# Side-chain replacements in an antibody Fv against a HEPN domain protein

Our target was a HEPN domain-containing protein from Bacillota, possibly a single domain of it: MYDTSANRSYYAIFHAARAVLALDGLDFKKHSGVISNFQMRYIKTGIFDKQLSNIIKSAFSLRTESDYEDFYVIAKADVETQVKEADIFYHAISEYIHEKNKKEIRTTTLGAYNS

We started from this antibody Fv: VH: EVQLVESGGGVVQPGRSLRLSCAASEFTDNYNGEHWVRQAPGKGLEWVALIKTFGGKKYYADSVKGRFTISRDNSKNTLYLQMNSLRAEDTAVYYCARQEIDYSKNIYGMSVWGQGTTVTVSS VL: EIVMTQSPAFMSATPGDKVNISCKASQDIEDFLNWYQQKPGEAAIFIIQEVTKLLPGISPRFSGSGYGTDFTLTINNIESEDAAYYFCLQDYSSIHTFGGGTKVEIK

The predicted pose of the binder on its target:
Amino acid sequence: MYDTSANRSYYAIFHAARAVLALDGLDFKKHSGVISNFQMRYIKTGIFDKQLSNIIKSAFSLRTESDYEDFYVIAKADVETQVKEADIFYHAISEYIHEKNKKEIRTTTLGAYNS
Amino acid sequence: EVQLVESGGGVVQPGRSLRLSCAASEFTDNYNGEHWVRQAPGKGLEWVALIKTFGGKKYYADSVKGRFTISRDNSKNTLYLQMNSLRAEDTAVYYCARQEIDYSKNIYGMSVWGQGTTVTVSS
Amino acid sequence: EIVMTQSPAFMSATPGDKVNISCKASQDIEDFLNWYQQKPGEAAIFIIQEVTKLLPGISPRFSGSGYGTDFTLTINNIESEDAAYYFCLQDYSSIHTFGGGTKVEIK
């Protein structure tokens, strides 16, 4: 029951990270490659707060432990925390993508008016 | 090479306000944040404020929170620091600094600094 | 705020010396630690990023080490032009903090 919520939360976090990397033309096959390149491009640079790094690392660690142990039981509190963290992560990424797309549209529009 | 030039420093009485400006020499999109850093006479560097390029989220040192406001006018390529309720301890040289990103060289710290503008708060 | 404590506050060195400057964080900041050099009357110059990465144009006599809470800036074969203030800066938090600085004088 809680494993399904943890999986959905991880998936949301992971695909949000992939989406922002895709804006830079980057795609990585392994989940660890997505995480490390997200860290390098967006956390180390200060684009996003360190909180987002902690969120994606925690989500990956929790999923990895669940995958390696057939009877691993995810505590209710850990799942509830990850769901809240997934929401924080998703909205930060969505705001960034929206802002970046908005700037690109505005630049194109200004160029058209200059002709 | 982007150059940053601060202006708006001066001598003011305690409790008054002052607005600093930091003009950039060219429009670029290779940075993710702009900072104000100050240095009181004979003292070390103190980080003051940051505005992030995307989202415009703003961060302040505890010493200035509630009194200072960082902002940016993209059309003028200019960073501002609005300083209200000035105190004697705000006396310092104020630098603006740009956090430029160069992914090919893996550089992303405060690599571009202005020359500073002096603020003196005294009776 | 994360407190960054530098030591010593002041030191004198002789040309050719190896100099170590300590910077300690009040919490684990991983490798989010940078070093700046400031000569009198000038803006700071960014010299080391992320503990160990020298910026372009910075002498290889400078090096950095550490992780977590304890960091060191090392200047090998110090020269008279290295006389300056040195500051560590954490960017682990969006609210950045400088260390108190270390003034290095050359005899």

The site centred on a target loop running from Lys44 through Thr45, Gly46, Ile47 and Phe48 to Asp49. Around it lay helical residues, including Arg41, Ile43, Lys50, Tyr96, Glu99 and Lys100.

Antibody residues carry a VH or VL label here and are numbered sequentially along each chain; unlabelled residues belong to the target. All the structures and binding outcomes came from computation, and none from measurement. Each mutant was compared with the reference, the best design up to that point, which at first was the starting Fv.

## VL Asp31Ile

We began in CDR-L1 with VL Asp31Ile, and predicted affinity was far lower. The aspartate had formed a salt bridge with the target's Lys44. Isoleucine has no charge to offer a lysine, and the mutant could not be placed on the target with confidence. Losing the charge pair was the likely cause, and the reference stayed.

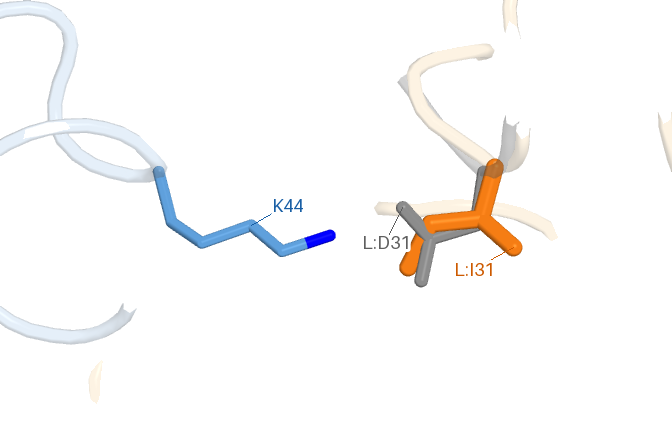
VL Asp31Ile overlaid on the reference pose near Lys44, with the old side chain gray, the new one orange and the target blue. Each close-up shows one of several predicted models, with close polar atoms joined by dashes; a bond that most other predictions lack is treated as absent in the text.

## VH Ile101Val

In CDR-H3, VH Ile101Val gave a much lower predicted affinity. The isoleucine had rested against the target's Ile47, a hydrophobic pairing. Valine is similar in chemistry but one carbon shorter, and it yielded no reliable binding geometry. This suggested that the contact depended on reach as well as hydrophobicity.

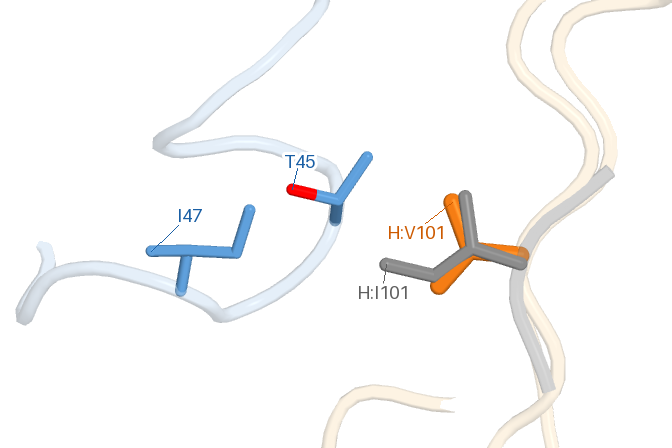
VH Ile101Val beside the target's Thr45 and Ile47.

## VL Phe32Ser

Predicted affinity fell sharply with VL Phe32Ser. This CDR-L1 ring had lain against Lys44 and Lys50, whose long hydrocarbon stems can make good partners for an aromatic face. Small, polar serine offers little such surface, which may be why the modelled complex became uncertain.

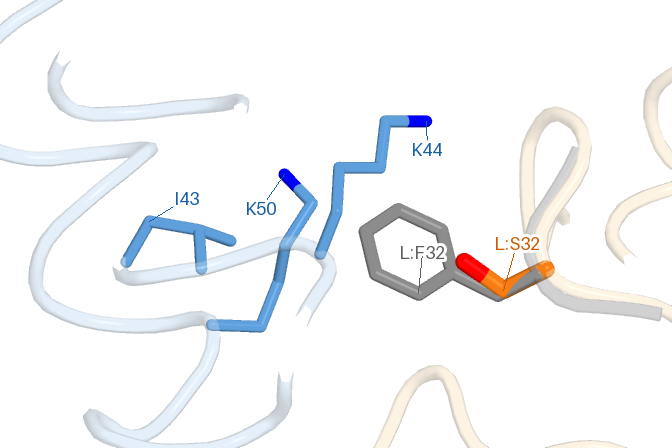
VL Phe32Ser overlaid on the reference pose, with the target's Ile43, Lys44 and Lys50.

## VH Ile101Thr

VH Ile101Thr came out far lower in predicted affinity than the reference. Threonine keeps isoleucine's branched shape but is shorter and brings a hydroxyl toward the nonpolar Ile47. No dependable pose emerged. Since valine had fared similarly without a hydroxyl, lost length was the simplest shared explanation.

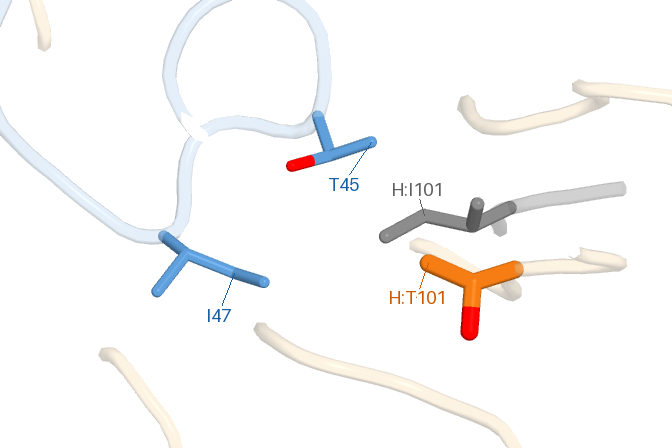
VH Ile101Thr with the target's Thr45 and Ile47.

## VH Tyr108Leu

With VH Tyr108Leu, in CDR-H3, predicted affinity was much lower. The tyrosine had covered Lys44 and Thr45 on the target loop. Leucine is hydrophobic but shorter and not flat, so it probably could not cover the same patch. The model gave no trustworthy placement for this mutant.

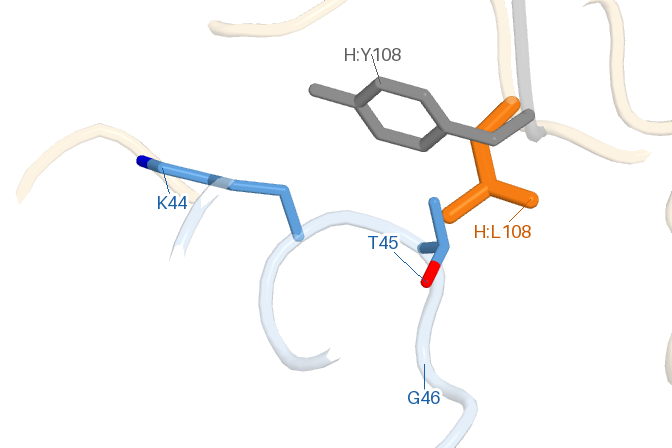
VH Tyr108Leu overlaid on the reference pose, near the target's Lys44, Thr45 and Gly46.

## VH Tyr103Gly

The replacement VH Tyr103Gly lowered predicted affinity. This CDR-H3 tyrosine had both leaned on Arg41 and hydrogen-bonded to its backbone. Glycine leaves no side chain for either job and can also loosen a loop. The mutant's position on the target was uncertain, and we kept the reference.

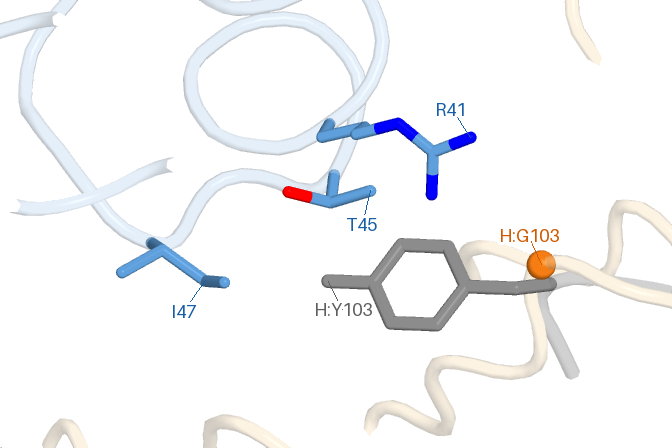
VH Tyr103Gly with the target's Arg41, Thr45 and Ile47.

## VH Tyr108Arg

Predicted affinity was far lower for VH Tyr108Arg. Arginine is long, but it replaced the ring on Lys44 and Thr45 with a flexible, positive side chain, and no convincing complex resulted. Repulsion from Lys44 might have contributed, although neutral leucine had also lost heavily, pointing to the missing ring.

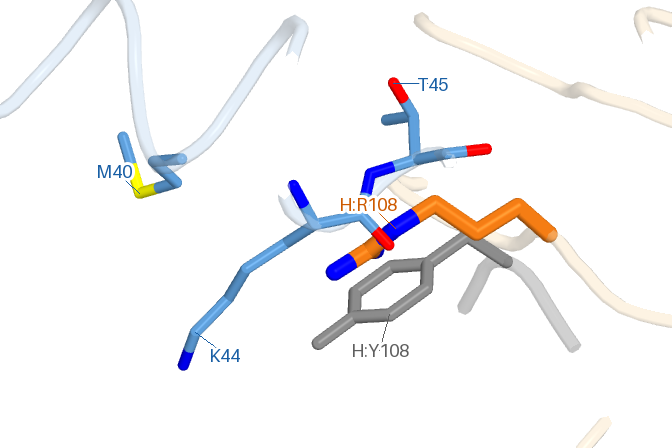
VH Tyr108Arg near the target's Met40, Lys44 and Thr45.

## VL Asp31Leu

VL Asp31Leu brought a steep drop in predicted affinity. Leucine resembles aspartate in outline but cannot keep its salt bridge to Lys44, and the pose was again unreliable. With differently branched hydrocarbons faring alike, the carboxylate seemed to be what mattered.

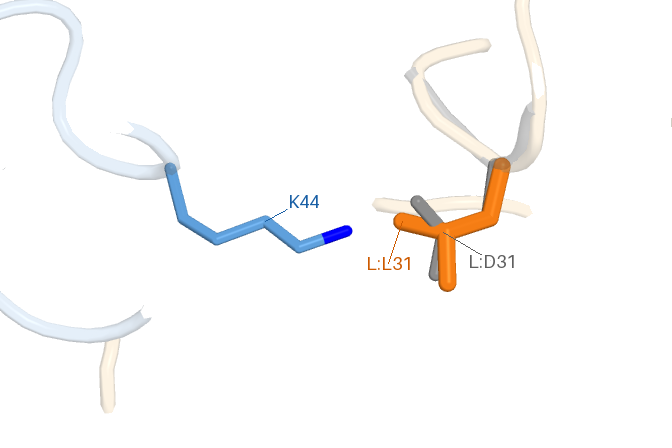
VL Asp31Leu overlaid on the reference pose, facing the target's Lys44.

## VH Tyr108Met

For VH Tyr108Met, the model gave a much lower affinity. Methionine is neutral and flexible enough to adapt to many surfaces, yet it produced no credible arrangement in place of the tyrosine's contact with Lys44 and Thr45. Leucine, arginine and methionine all lack a broad aromatic face, so that was plausibly what this position needed.

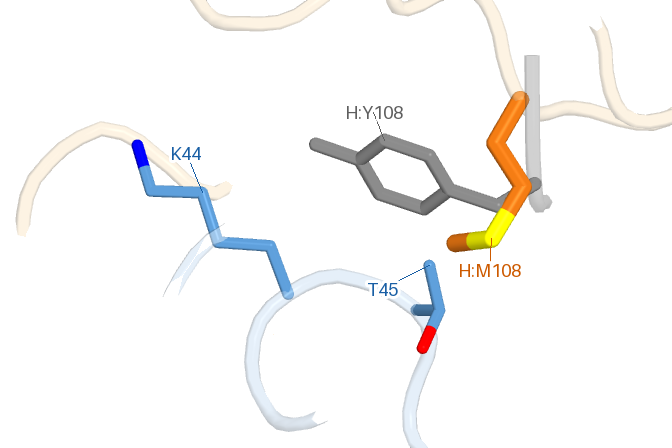
VH Tyr108Met beside the target's Lys44 and Thr45.

## VH Tyr103Leu

VH Tyr103Leu left predicted affinity far lower. Leucine retains some bulk, but has neither a ring to lay against Arg41 nor a hydroxyl for its backbone, and the binding mode was left in doubt. Those losses, shared with glycine, probably hurt both mutants. The contacts did not explain why leucine cost more.

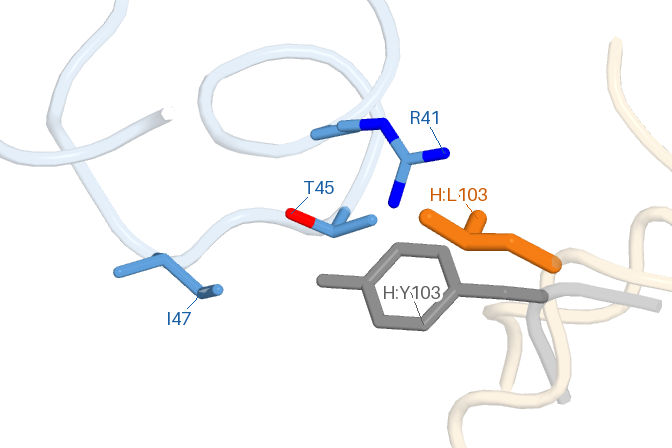
VH Tyr103Leu with the target's Arg41, Thr45 and Ile47.

## VH Gly55Ile

Predicted affinity was essentially unchanged by VH Gly55Ile, in CDR-H2. The glycine had only grazed Glu99, whereas isoleucine settled against Glu95 and Tyr96 on the target helix. The added contact brought no clear gain, perhaps because a hydrocarbon suits this partly charged surface only moderately. Glycine was retained.

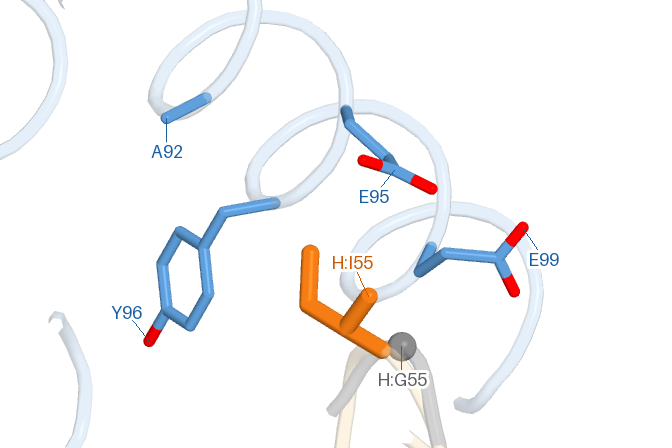
VH Gly55Ile alongside the target's Ala92, Glu95, Tyr96 and Glu99.

## VL Asp91Phe

In CDR-L3, VL Asp91Phe made predicted affinity far higher. The aspartate had made no consistent contact with the target, while the phenylalanine packed against Lys44. That lysine already had charge partners in VL Asp31 and VL Glu50, so a ring along its stem may have been more useful than another acid nearby. Removing a poorly paired charge could also have helped. This mutant became the reference.

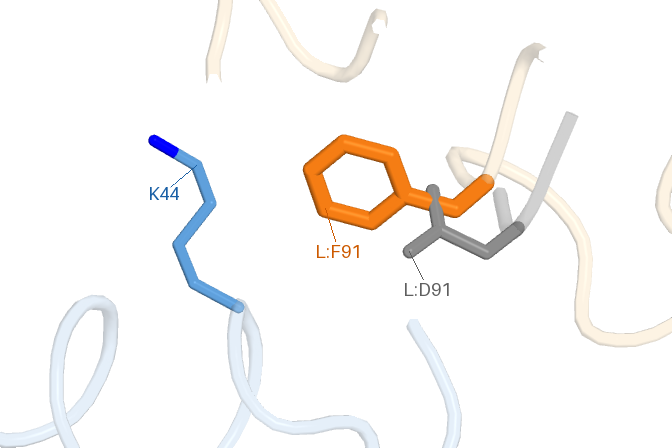
VL Asp91Phe next to the target's Lys44.

## VL Phe32Leu

On the new reference, VL Phe32Leu had a much lower predicted affinity. The phenylalanine had been touching Ile43 as well as Lys44 and Lys50; with leucine, the model could not settle on a secure pose. Taken with the serine result, this suggested that the ring's size and flatness mattered beyond simple hydrophobicity. Phenylalanine stayed.

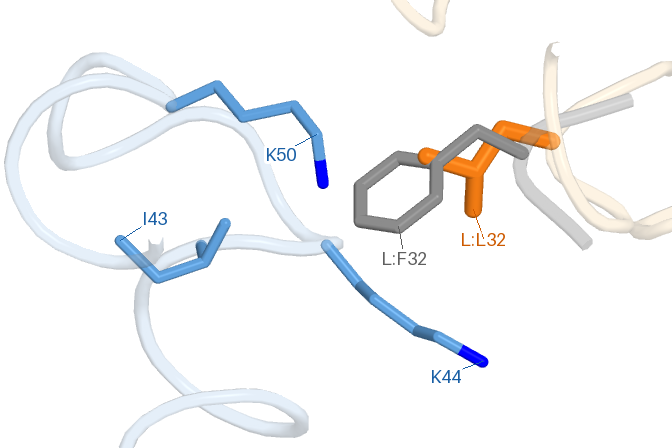
VL Phe32Leu among the target's Ile43, Lys44 and Lys50.

## VH Asn32Ser

Predicted affinity was higher with VH Asn32Ser, in CDR-H1. The asparagine had hydrogen-bonded to the backbone of Thr45 and touched Ile47. Serine preserved both interactions and also met Gly46. A smaller polar side chain may have allowed a closer fit against the loop while still satisfying its backbone. This mutant became the reference.

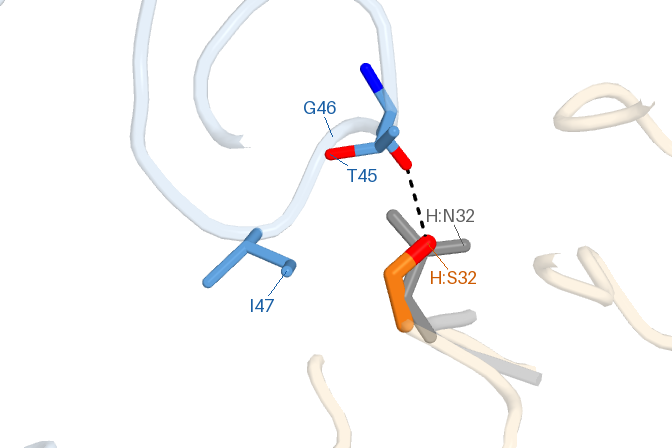
VH Asn32Ser against the target's Thr45, Gly46 and Ile47.

## The resulting design

The best design overall carried VL Asp91Phe and VH Asn32Ser. Its predicted affinity was far higher than that of the starting Fv, and its interface was modelled with confidence.

Its sequence was: VH: EVQLVESGGGVVQPGRSLRLSCAASEFTDNYSGEHWVRQAPGKGLEWVALIKTFGGKKYYADSVKGRFTISRDNSKNTLYLQMNSLRAEDTAVYYCARQEIDYSKNIYGMSVWGQGTTVTVSS VL: EIVMTQSPAFMSATPGDKVNISCKASQDIEDFLNWYQQKPGEAAIFIIQEVTKLLPGISPRFSGSGYGTDFTLTINNIESEDAAYYFCLQFYSSIHTFGGGTKVEIK

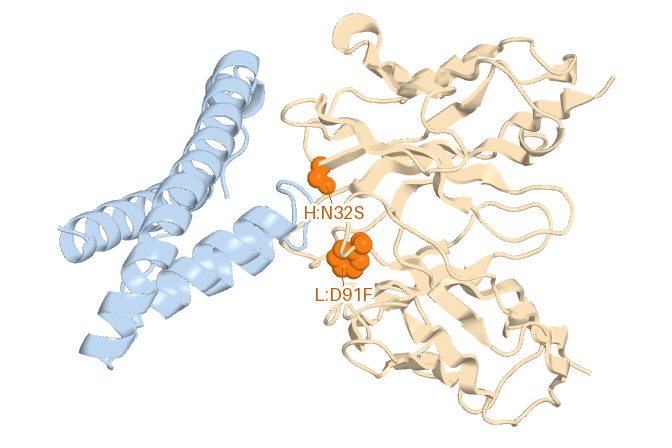
The whole final complex, with the target pale blue, the Fv pale orange and the side chains that differ from the start as orange spheres.

## What the target wanted from a binder

The predictions favored surrounding Lys44 with both acids and rings: VL Asp31 and VL Glu50 for its charge, and VL Phe32 and VL Phe91 for packing. Along the rest of the loop, they favored tyrosine at VH 108 over Thr45, the full length of isoleucine at VH 101 against Ile47, and a small hydrogen-bonding serine at VH 32. At Arg41, they preferred VH Tyr103 with its ring and hydroxyl.

Other contacts persisted but were never tested. Asp49 paired with VH Lys52 and VH Lys57 and hydrogen-bonded to VH Tyr59 and VL Ser94. Lys50 met VL Glu30 and VL Tyr92, VH Gln99 bonded to the Thr45 backbone, and VH Phe54 rested on Tyr96.

The predictions argued against trading the tested interface rings for nonaromatic side chains, shortening VH Ile101, or making VL Asp31 hydrophobic, and extra bulk at VH 55 earned nothing clear. They favored keeping the established interactions, giving an idle position a ring to lay against Lys44, and fitting closely to the loop's backbone.